# Designing a nanobody against HupR1

The target is the hydrogenase transcriptional regulatory protein HupR1 from Gimesia chilikensis.

Target sequence: MNWLILLVDDDPLILKSIRGALRPLEQTGTQIWSCHSAKEAIQILEESPIDLIISDENMGEMKGTELLSWVSGHSPETRRIILTGDHSLSPLIDSHSPAGVDAYLTKPFKNQDVLSIVVWLMTN

Starting nanobody, numbered sequentially along the chain: QLQLVESGGGLVQAGGSMRLSCAASRNIRNYLMGWHRQAPGKQRELVAKIYKPNTRYADSVKGRFTISRDNTKNTVYLQMNSLKVEDTAVYYCAAFSSRGFGLYWGQGTQVTVSS

A model of the two together, with the target as the first chain:
């Protein structure tokens, strides 16, 4: 597996945790990049083809769902995951996914949950 | 360990509906569950898959088929609406261990859509 995965979160501990959970994929050739803001993510996506973006929902300036809506228009082949703390039946979970979100990873999560959702989304 | 038994298949007229069930011998809360199908002379293909609140569908069935699960009954469902002759296949329930090992298949159930 040789994907390019972009992690977007302004919390460096979350980035470290997700990268750690995805280490089995790195060992098989997948590359994992990270950045701390939606602005950085947009700059990366304008320059590089990304296979998967995982964005935190709450990032101060711009919500993750807004970032992923932009990604869906710019690079529709890039798969898109939102990291969220809300397990309740919100419009994002109850209905058709908003344009720009392919899957949700809910908090709290274990390393296996992170790895499983990525493999689940990226393979058929 | 984990056993999967499909039911609900049979003969249906084009445009009709059918619901498939997959009963599991154990709790399926932590399994990646899916439905696959194999038409005569074709390779087995993914139809629908579900993980927690997330679902995905093959393009050929999107909007017509709905996967769901009932963890209290250890059962996964595939609701198939607006059936077409090309949906004719053996449908298989699949479970993948969240620990990254163990792929389990049911025996399959035949779905035949007549014109």
């Amino acid at each position: 597996m040789n994907w390019l995965i972009l992690l977007v979160d302004d919390d460096p501990l979350i980035l470290k945790s997700i990268r750690g959970a995805l280490r089995p994929l790195e060992q098989t050739g997948t590359q994992i990049w990270s950045c701390h803001s939606a602005k950085e993510a947009i700059q990366i996506l304008e320059e590089s083809p990304i296979d998967l973006i995982i964005s935190d929902e709450n990032m101060g300036e711009m919500k993750g769902t807004e970032l992923l809506s932009w990604v869906s228009g710019h690079s529709p082949e890039t798969r898109r995951i939102i990291l969220t703390g809300d397990h309740s039946l919100s419009p994002l979970i109850d209905s058709h996914s908003p344009a720009g979100v392919d899957a949700y990873l809910t908090k709290p999560f274990k390393n296996q949950d992170v790895l499983s959702i990525v493999v689940w989304l990226m393979t058929n | 360990q984990l056993q999967l038994v499909e039911s609900g298949g049979g003969l249906v007229q084009a445009g009709g509906s059918m619901r498939l069930s997959c009963a599991a011998s154990r709790n399926i809360r932590n399994y990646l569950m899916g439905w696959h199908r194999q038409a005569p002379g074709k390779q087995r293909e993914l139809v629908a898959k579900i993980y927690k609140p997330n679902t995905r569908y093959a393009d050929s069935v999107k909007g017509r088929f709905t996967i769901s699960r009932d963890n209290t009954k250890n059962t996964v469902y595939l609701q198939m609406n607006s059936l077409k002759v090309e949906d004719t296949a053996v449908y298989y329930c699949a479970a993948f261990s969240s620990r990254g090992f163990g792929l389990y298949w049911g025996q399959g159930t035949q779905v035949t859509v007549s014109s």

All structures and effects on binding here are computational predictions, not measurements.

## The CDR2 loop

Q: The starting nanobody is our first template. What does N54L do in its CDR2?

A: It is predicted to weaken binding, so N54 stays. The asparagine rests against target A103 and W120 and hydrogen bonds to the backbone of target Y104. A leucine side chain cannot make that bond, which may be why this variant has no reliable placement.

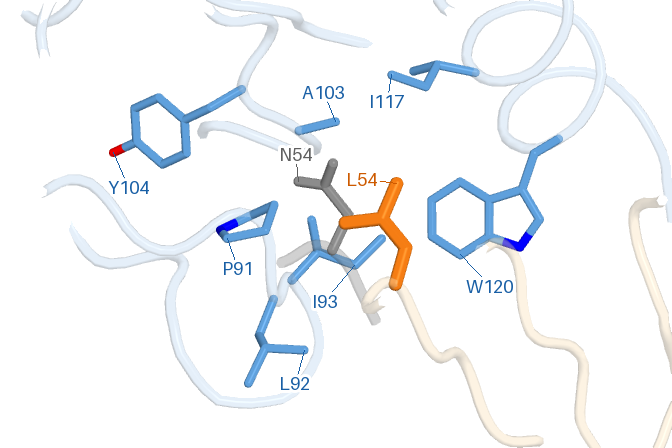
N54L near target A103, Y104 and W120, with the old side chain in gray, the new one in orange and target residues in blue. These views use one predicted model apiece and draw its polar contacts as dashes; the text goes by what most predictions agree on, which may be fewer bonds.

Q: What about K52T, which removes a positive charge from the same loop?

A: Predicted affinity is about the same, and the template keeps K52. Neither residue holds a lasting contact with the target in this pose.

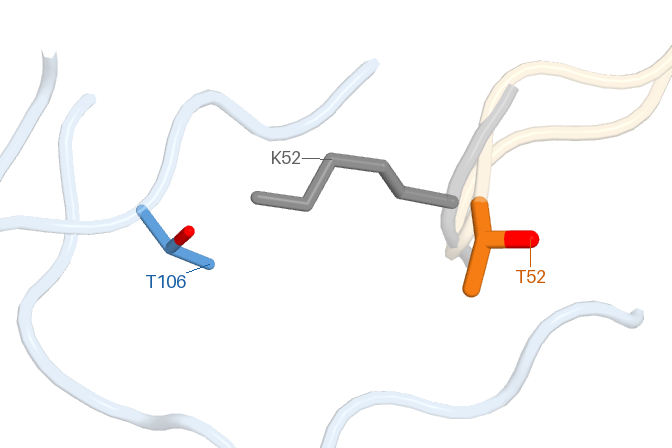
K52T, shown with target T106.

## CDR3 and binder position 49

Q: How does S98I fare in CDR3?

A: Predicted affinity is higher, and I98 enters the template. Serine only grazes target Q112 and S116, whereas isoleucine lies against L115, S116 and V119 of that helix. The larger, nonpolar side chain probably covers hydrophobic surface that serine leaves open.

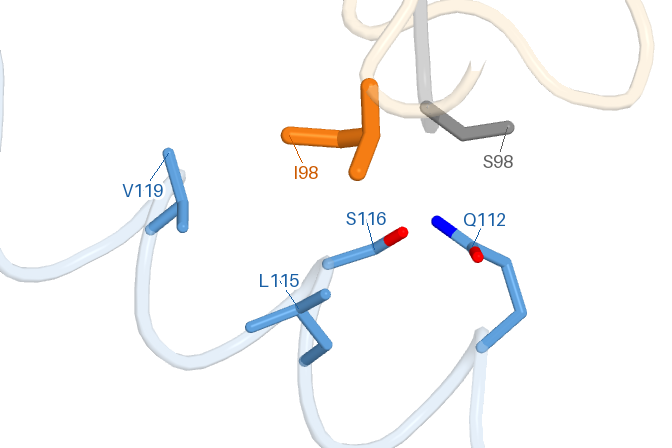
S98I beside target Q112, L115, S116 and V119, with the old binder laid onto the new pose.

Q: What happens when K49R in CDR2 comes with R99H in CDR3?

A: Predicted affinity is far lower, and both changes are dropped. In the template, K49 lies against target W120 and hydrogen bonds to the backbones of W120 and T123, while binder R99 merely brushes target Q112. The variant cannot be placed with confidence. Arginine's broad tip may fit poorly where lysine's amine sits, but this trial does not separate the changes.

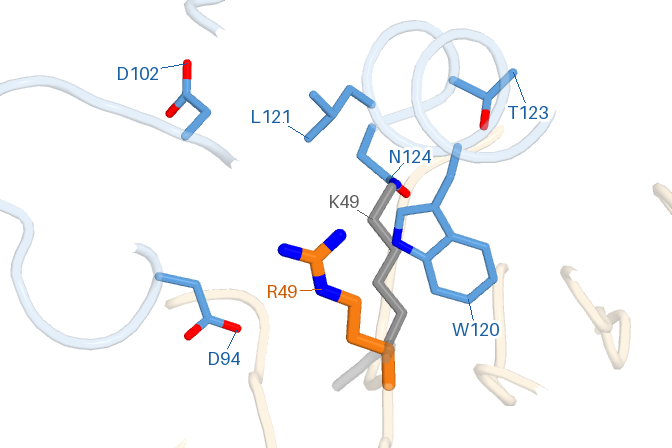
K49R among target W120, L121, T123 and N124.

Q: What does L103R do, late in CDR3?

A: It is predicted to strengthen binding and is carried forward. Leucine has no stable partner, but arginine hydrogen bonds to the backbone of N124, the target's last residue. Binder F101 also gains contact with target M1. A long hydrogen bond donor seems well suited to reaching the chain's end.

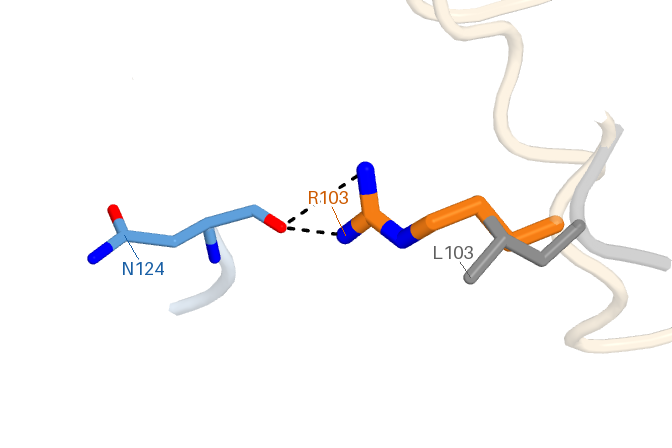
L103R and target N124, with the old binder laid onto the new pose.

## Around target W120 and T123

Q: How does the design respond to L32T in CDR1 together with K49A in CDR2?

A: The pair is predicted to weaken binding greatly, so the template stands. Binder L32 had covered target V119 and W120, and the variant finds no dependable pose. Threonine offers less nonpolar surface, and alanine cannot make lysine's bonds to the target backbone. Both pairs that replace K49 fare very poorly, which implicates it without isolating it.

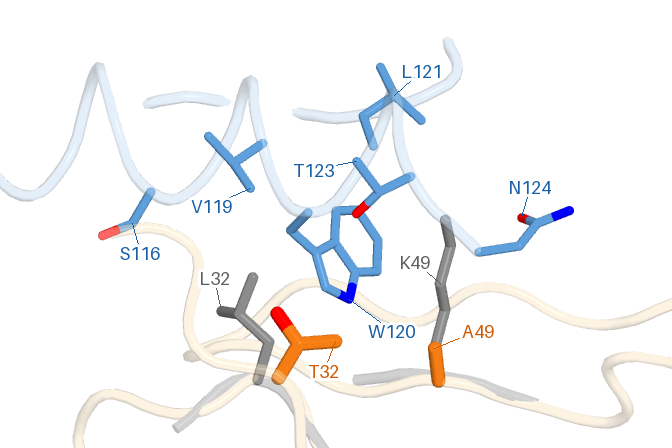
L32T and K49A near target V119, W120 and T123, with the variant laid onto the earlier design's pose.

Q: What if N54L returns to CDR2, this time with Y51H?

A: Predicted affinity is higher, and both changes join the template. Y51 had hydrogen bonded to target D113 and touched S116, I117 and W120. Now the pose shifts, and binder H51 and L54 both settle against target W120.

The contacts of binder N54 with target A103 and Y104 disappear, and binder R56 loses its salt bridge to target D102 and its contact with L121. In exchange, binder K49 hydrogen bonds to target N124, and binder F96 meets target M1 and T123. Leucine may suit the shifted pose, so a change rejected alone can be worth revisiting in a new setting.

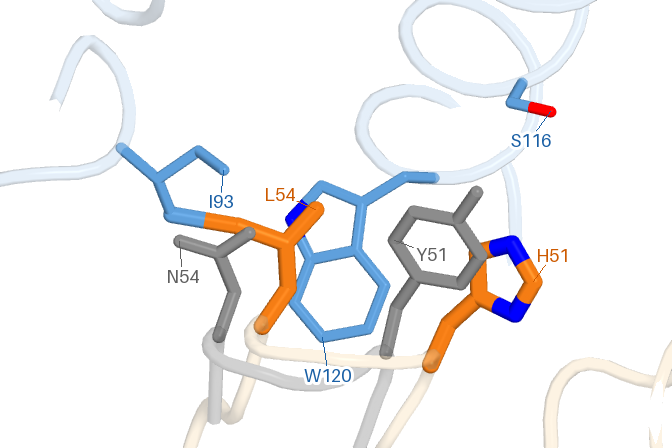
Y51H and N54L near target I93, S116 and W120, with the old binder laid onto the new pose.

Q: What follows from F96L, which removes an aromatic ring from CDR3?

A: Predicted affinity hardly moves, and the template keeps F96. The ring touches target M1, V119 and T123, while leucine retains only T123. Binder K49 also loses its bond to target N124. These contacts appear to count for little here.

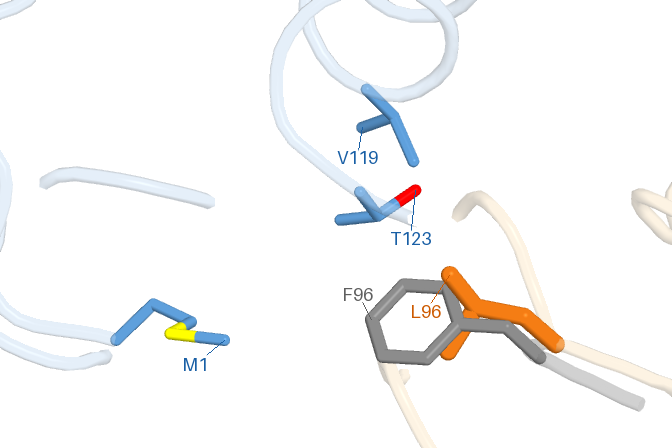
F96L with target M1, V119 and T123.

Q: And L32I, which swaps one isomer for another in CDR1?

A: This is predicted to strengthen binding, and I32 is kept. In this template leucine touches only target W120, whereas isoleucine reaches V119 too. Branching nearer the backbone probably fits this helix face better, even though binder K49 gives up its bond to target N124.

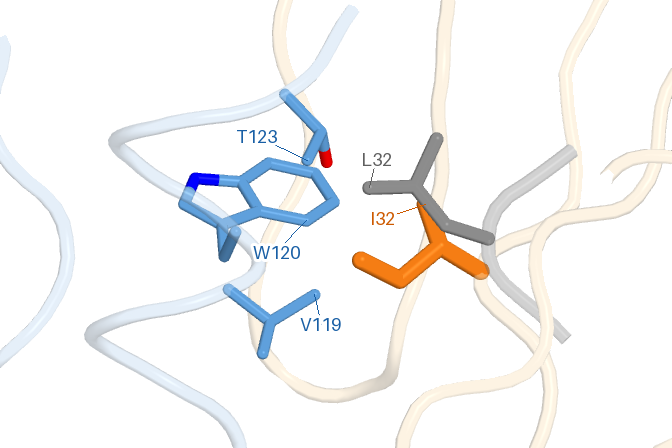
L32I beside target V119, W120 and T123.

## CDR3 and the target's N-terminal region

Q: What does F101L do in CDR3?

A: It leaves predicted affinity about level and is not adopted. Phenylalanine sits against target M1, P24, L25 and T28, and leucine keeps all but P24. Either hydrophobic side chain seems adequate for this patch.

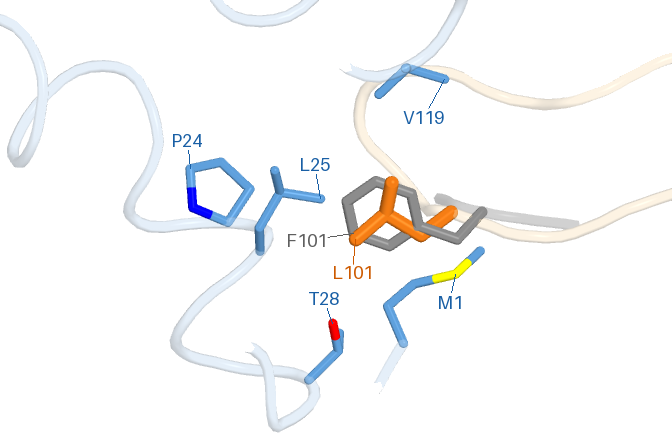
F101L with target M1, P24, L25 and T28.

Q: What happens when F96L and F101L are made together?

A: Predicted affinity is higher, and the template takes both. L96 again keeps only target T123. L101 retains target M1 and L25 but trades P24 and T28 for W3 and V119. Removing the ring at 96 may let L101 settle toward the surface that ring had covered. The template has also gained I32 since F96L was tried alone, which could contribute.

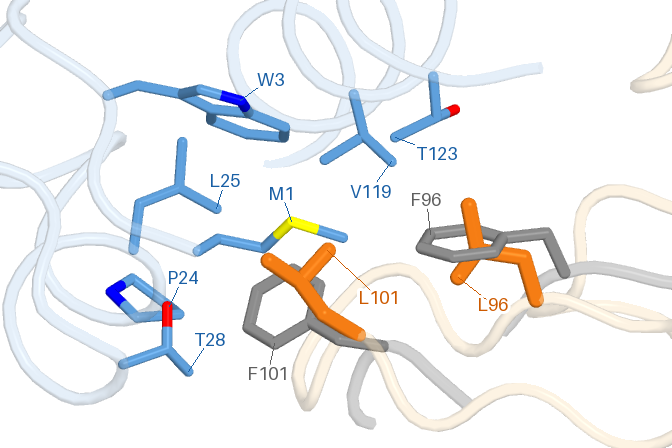
F96L and F101L among target M1, W3, L25, V119 and T123.

Q: How do the neighboring CDR3 changes I98L and R99Y fare?

A: Predicted binding is essentially unchanged, so neither is kept. Leucine at 98 preserves contact with target S116 and V119 but loses L115. R99 only skims target P24 and L115, while tyrosine rests on both and on target Q112, to which it also hydrogen bonds. A gain at 99 may offset a loss at 98, or neither may matter much.

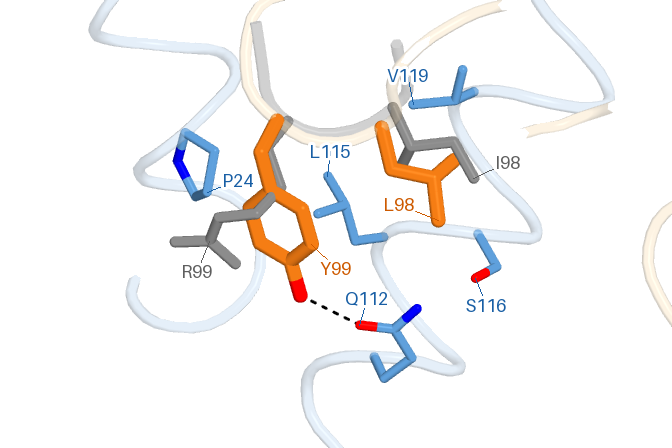
I98L and R99Y near target P24, Q112, L115, S116 and V119.

## Along the target's C-terminal helix and tail

Q: What does I32L, restoring the original CDR1 residue, do now?

A: Predicted affinity is lower, and I32 remains. Leucine holds target W120 but loses V119. This mirrors the earlier swap and supports the idea that shape matters here even at equal size.

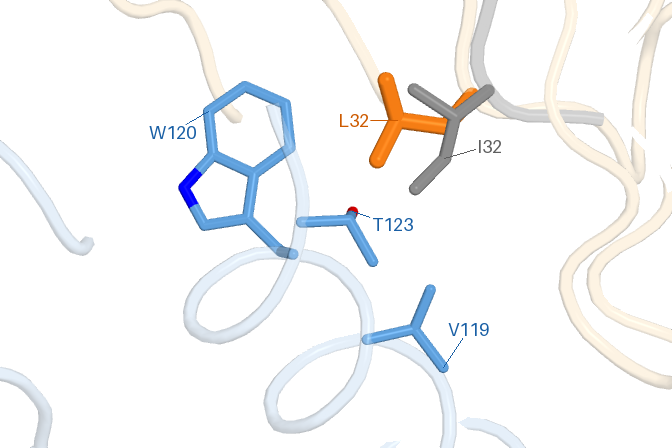
I32L beside target V119, W120 and T123.

Q: What comes of making CDR2 more hydrophobic with H51F and T55I?

A: Predicted affinity stays much the same, and the template is unchanged. Phenylalanine adds target S116 to the W120 contact that histidine makes, but binder I98 loses target L115. At 55, either residue only grazes target W120, so the extra nonpolar surface probably goes unused.

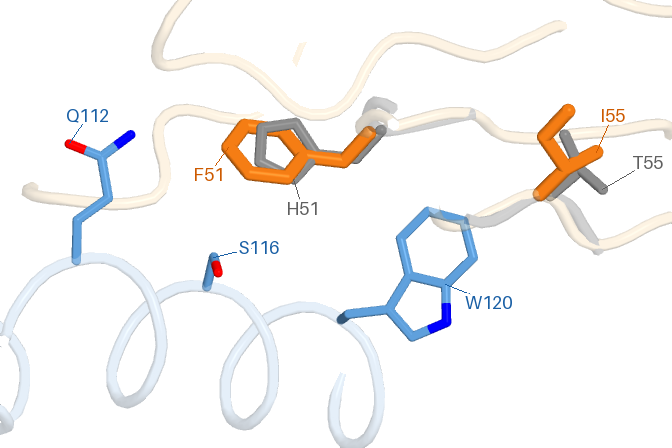
H51F and T55I with target Q112, S116 and W120.

Q: What if R99Y in CDR3 is paired with P53G in CDR2?

A: The pair is predicted to strengthen binding, and both are carried forward. Tyrosine lies against target P24 and L115, which arginine scarcely reaches. Neither residue at 53 contacts the target steadily, yet binder H51 now meets target S116, and binder K52 forms a salt bridge with target D113. Glycine may free the loop to adjust while tyrosine covers a nonpolar patch, but neither change can be credited alone.

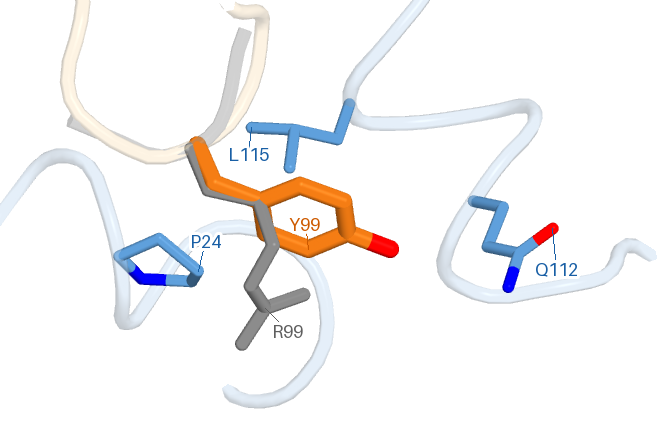
R99Y beside target P24, Q112 and L115.

Q: How does R103N, a shorter and neutral residue in CDR3, compare?

A: It is predicted to weaken binding, so R103 stays. The bond to the backbone of target N124 is lost, and asparagine finds no regular partner. Binder I98 also loses target V119, and binder L101 loses target W3 and L25, although binder L54 gains target I93. Arginine's reach, and perhaps its charge, may help seat the whole loop.

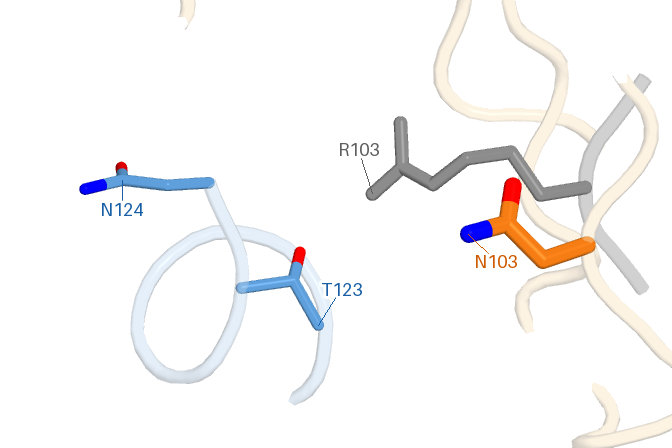
R103N with target T123 and N124.

## The whole interface

The best design comes from the P53G and R99Y trial, and its predicted affinity is far higher than the starting nanobody's. It carries L32I, Y51H, P53G, N54L, F96L, S98I, R99Y, F101L and L103R, and its interface is modelled with confidence.

Final sequence: QLQLVESGGGLVQAGGSMRLSCAASRNIRNYIMGWHRQAPGKQRELVAKIHKGLTRYADSVKGRFTISRDNTKNTVYLQMNSLKVEDTAVYYCAALSIYGLGRYWGQGTQVTVSS

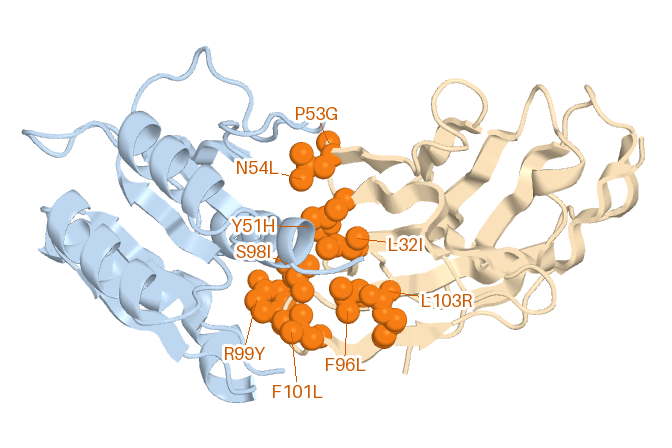
The final complex, with the target in pale blue, the binder in pale orange and side chains that differ from the start as orange spheres.

The predictions favor a binder that surrounds target W120 and covers the nonpolar surface beside it. Binder I32, K49, H51, L54 and R56 all meet that tryptophan. Isoleucine suits binder positions 32 and 98, both reaching target V119, and each is supported by a single change. Evidence from paired changes favors Y99 against target P24 and L115, L96 against target T123, and L101 against target M1, W3, L25 and V119.

Around this patch, the predictions favor polar side chains that reach specific partners. Binder K49 bonds to the target backbone at W120 and T123, and binder R103 does so at target N124, which framework L46 also touches. With glycine at 53, binder H51 hydrogen bonds to target S116 and binder K52 pairs with target D113.

They argue against leucine at 32, leucine or asparagine at 103, and L54 in the original CDR2. Replacing K49 looks risky, though it was only changed in pairs. Adding hydrophobic bulk at the fringe, as with T55I alongside H51F, brings no predicted gain.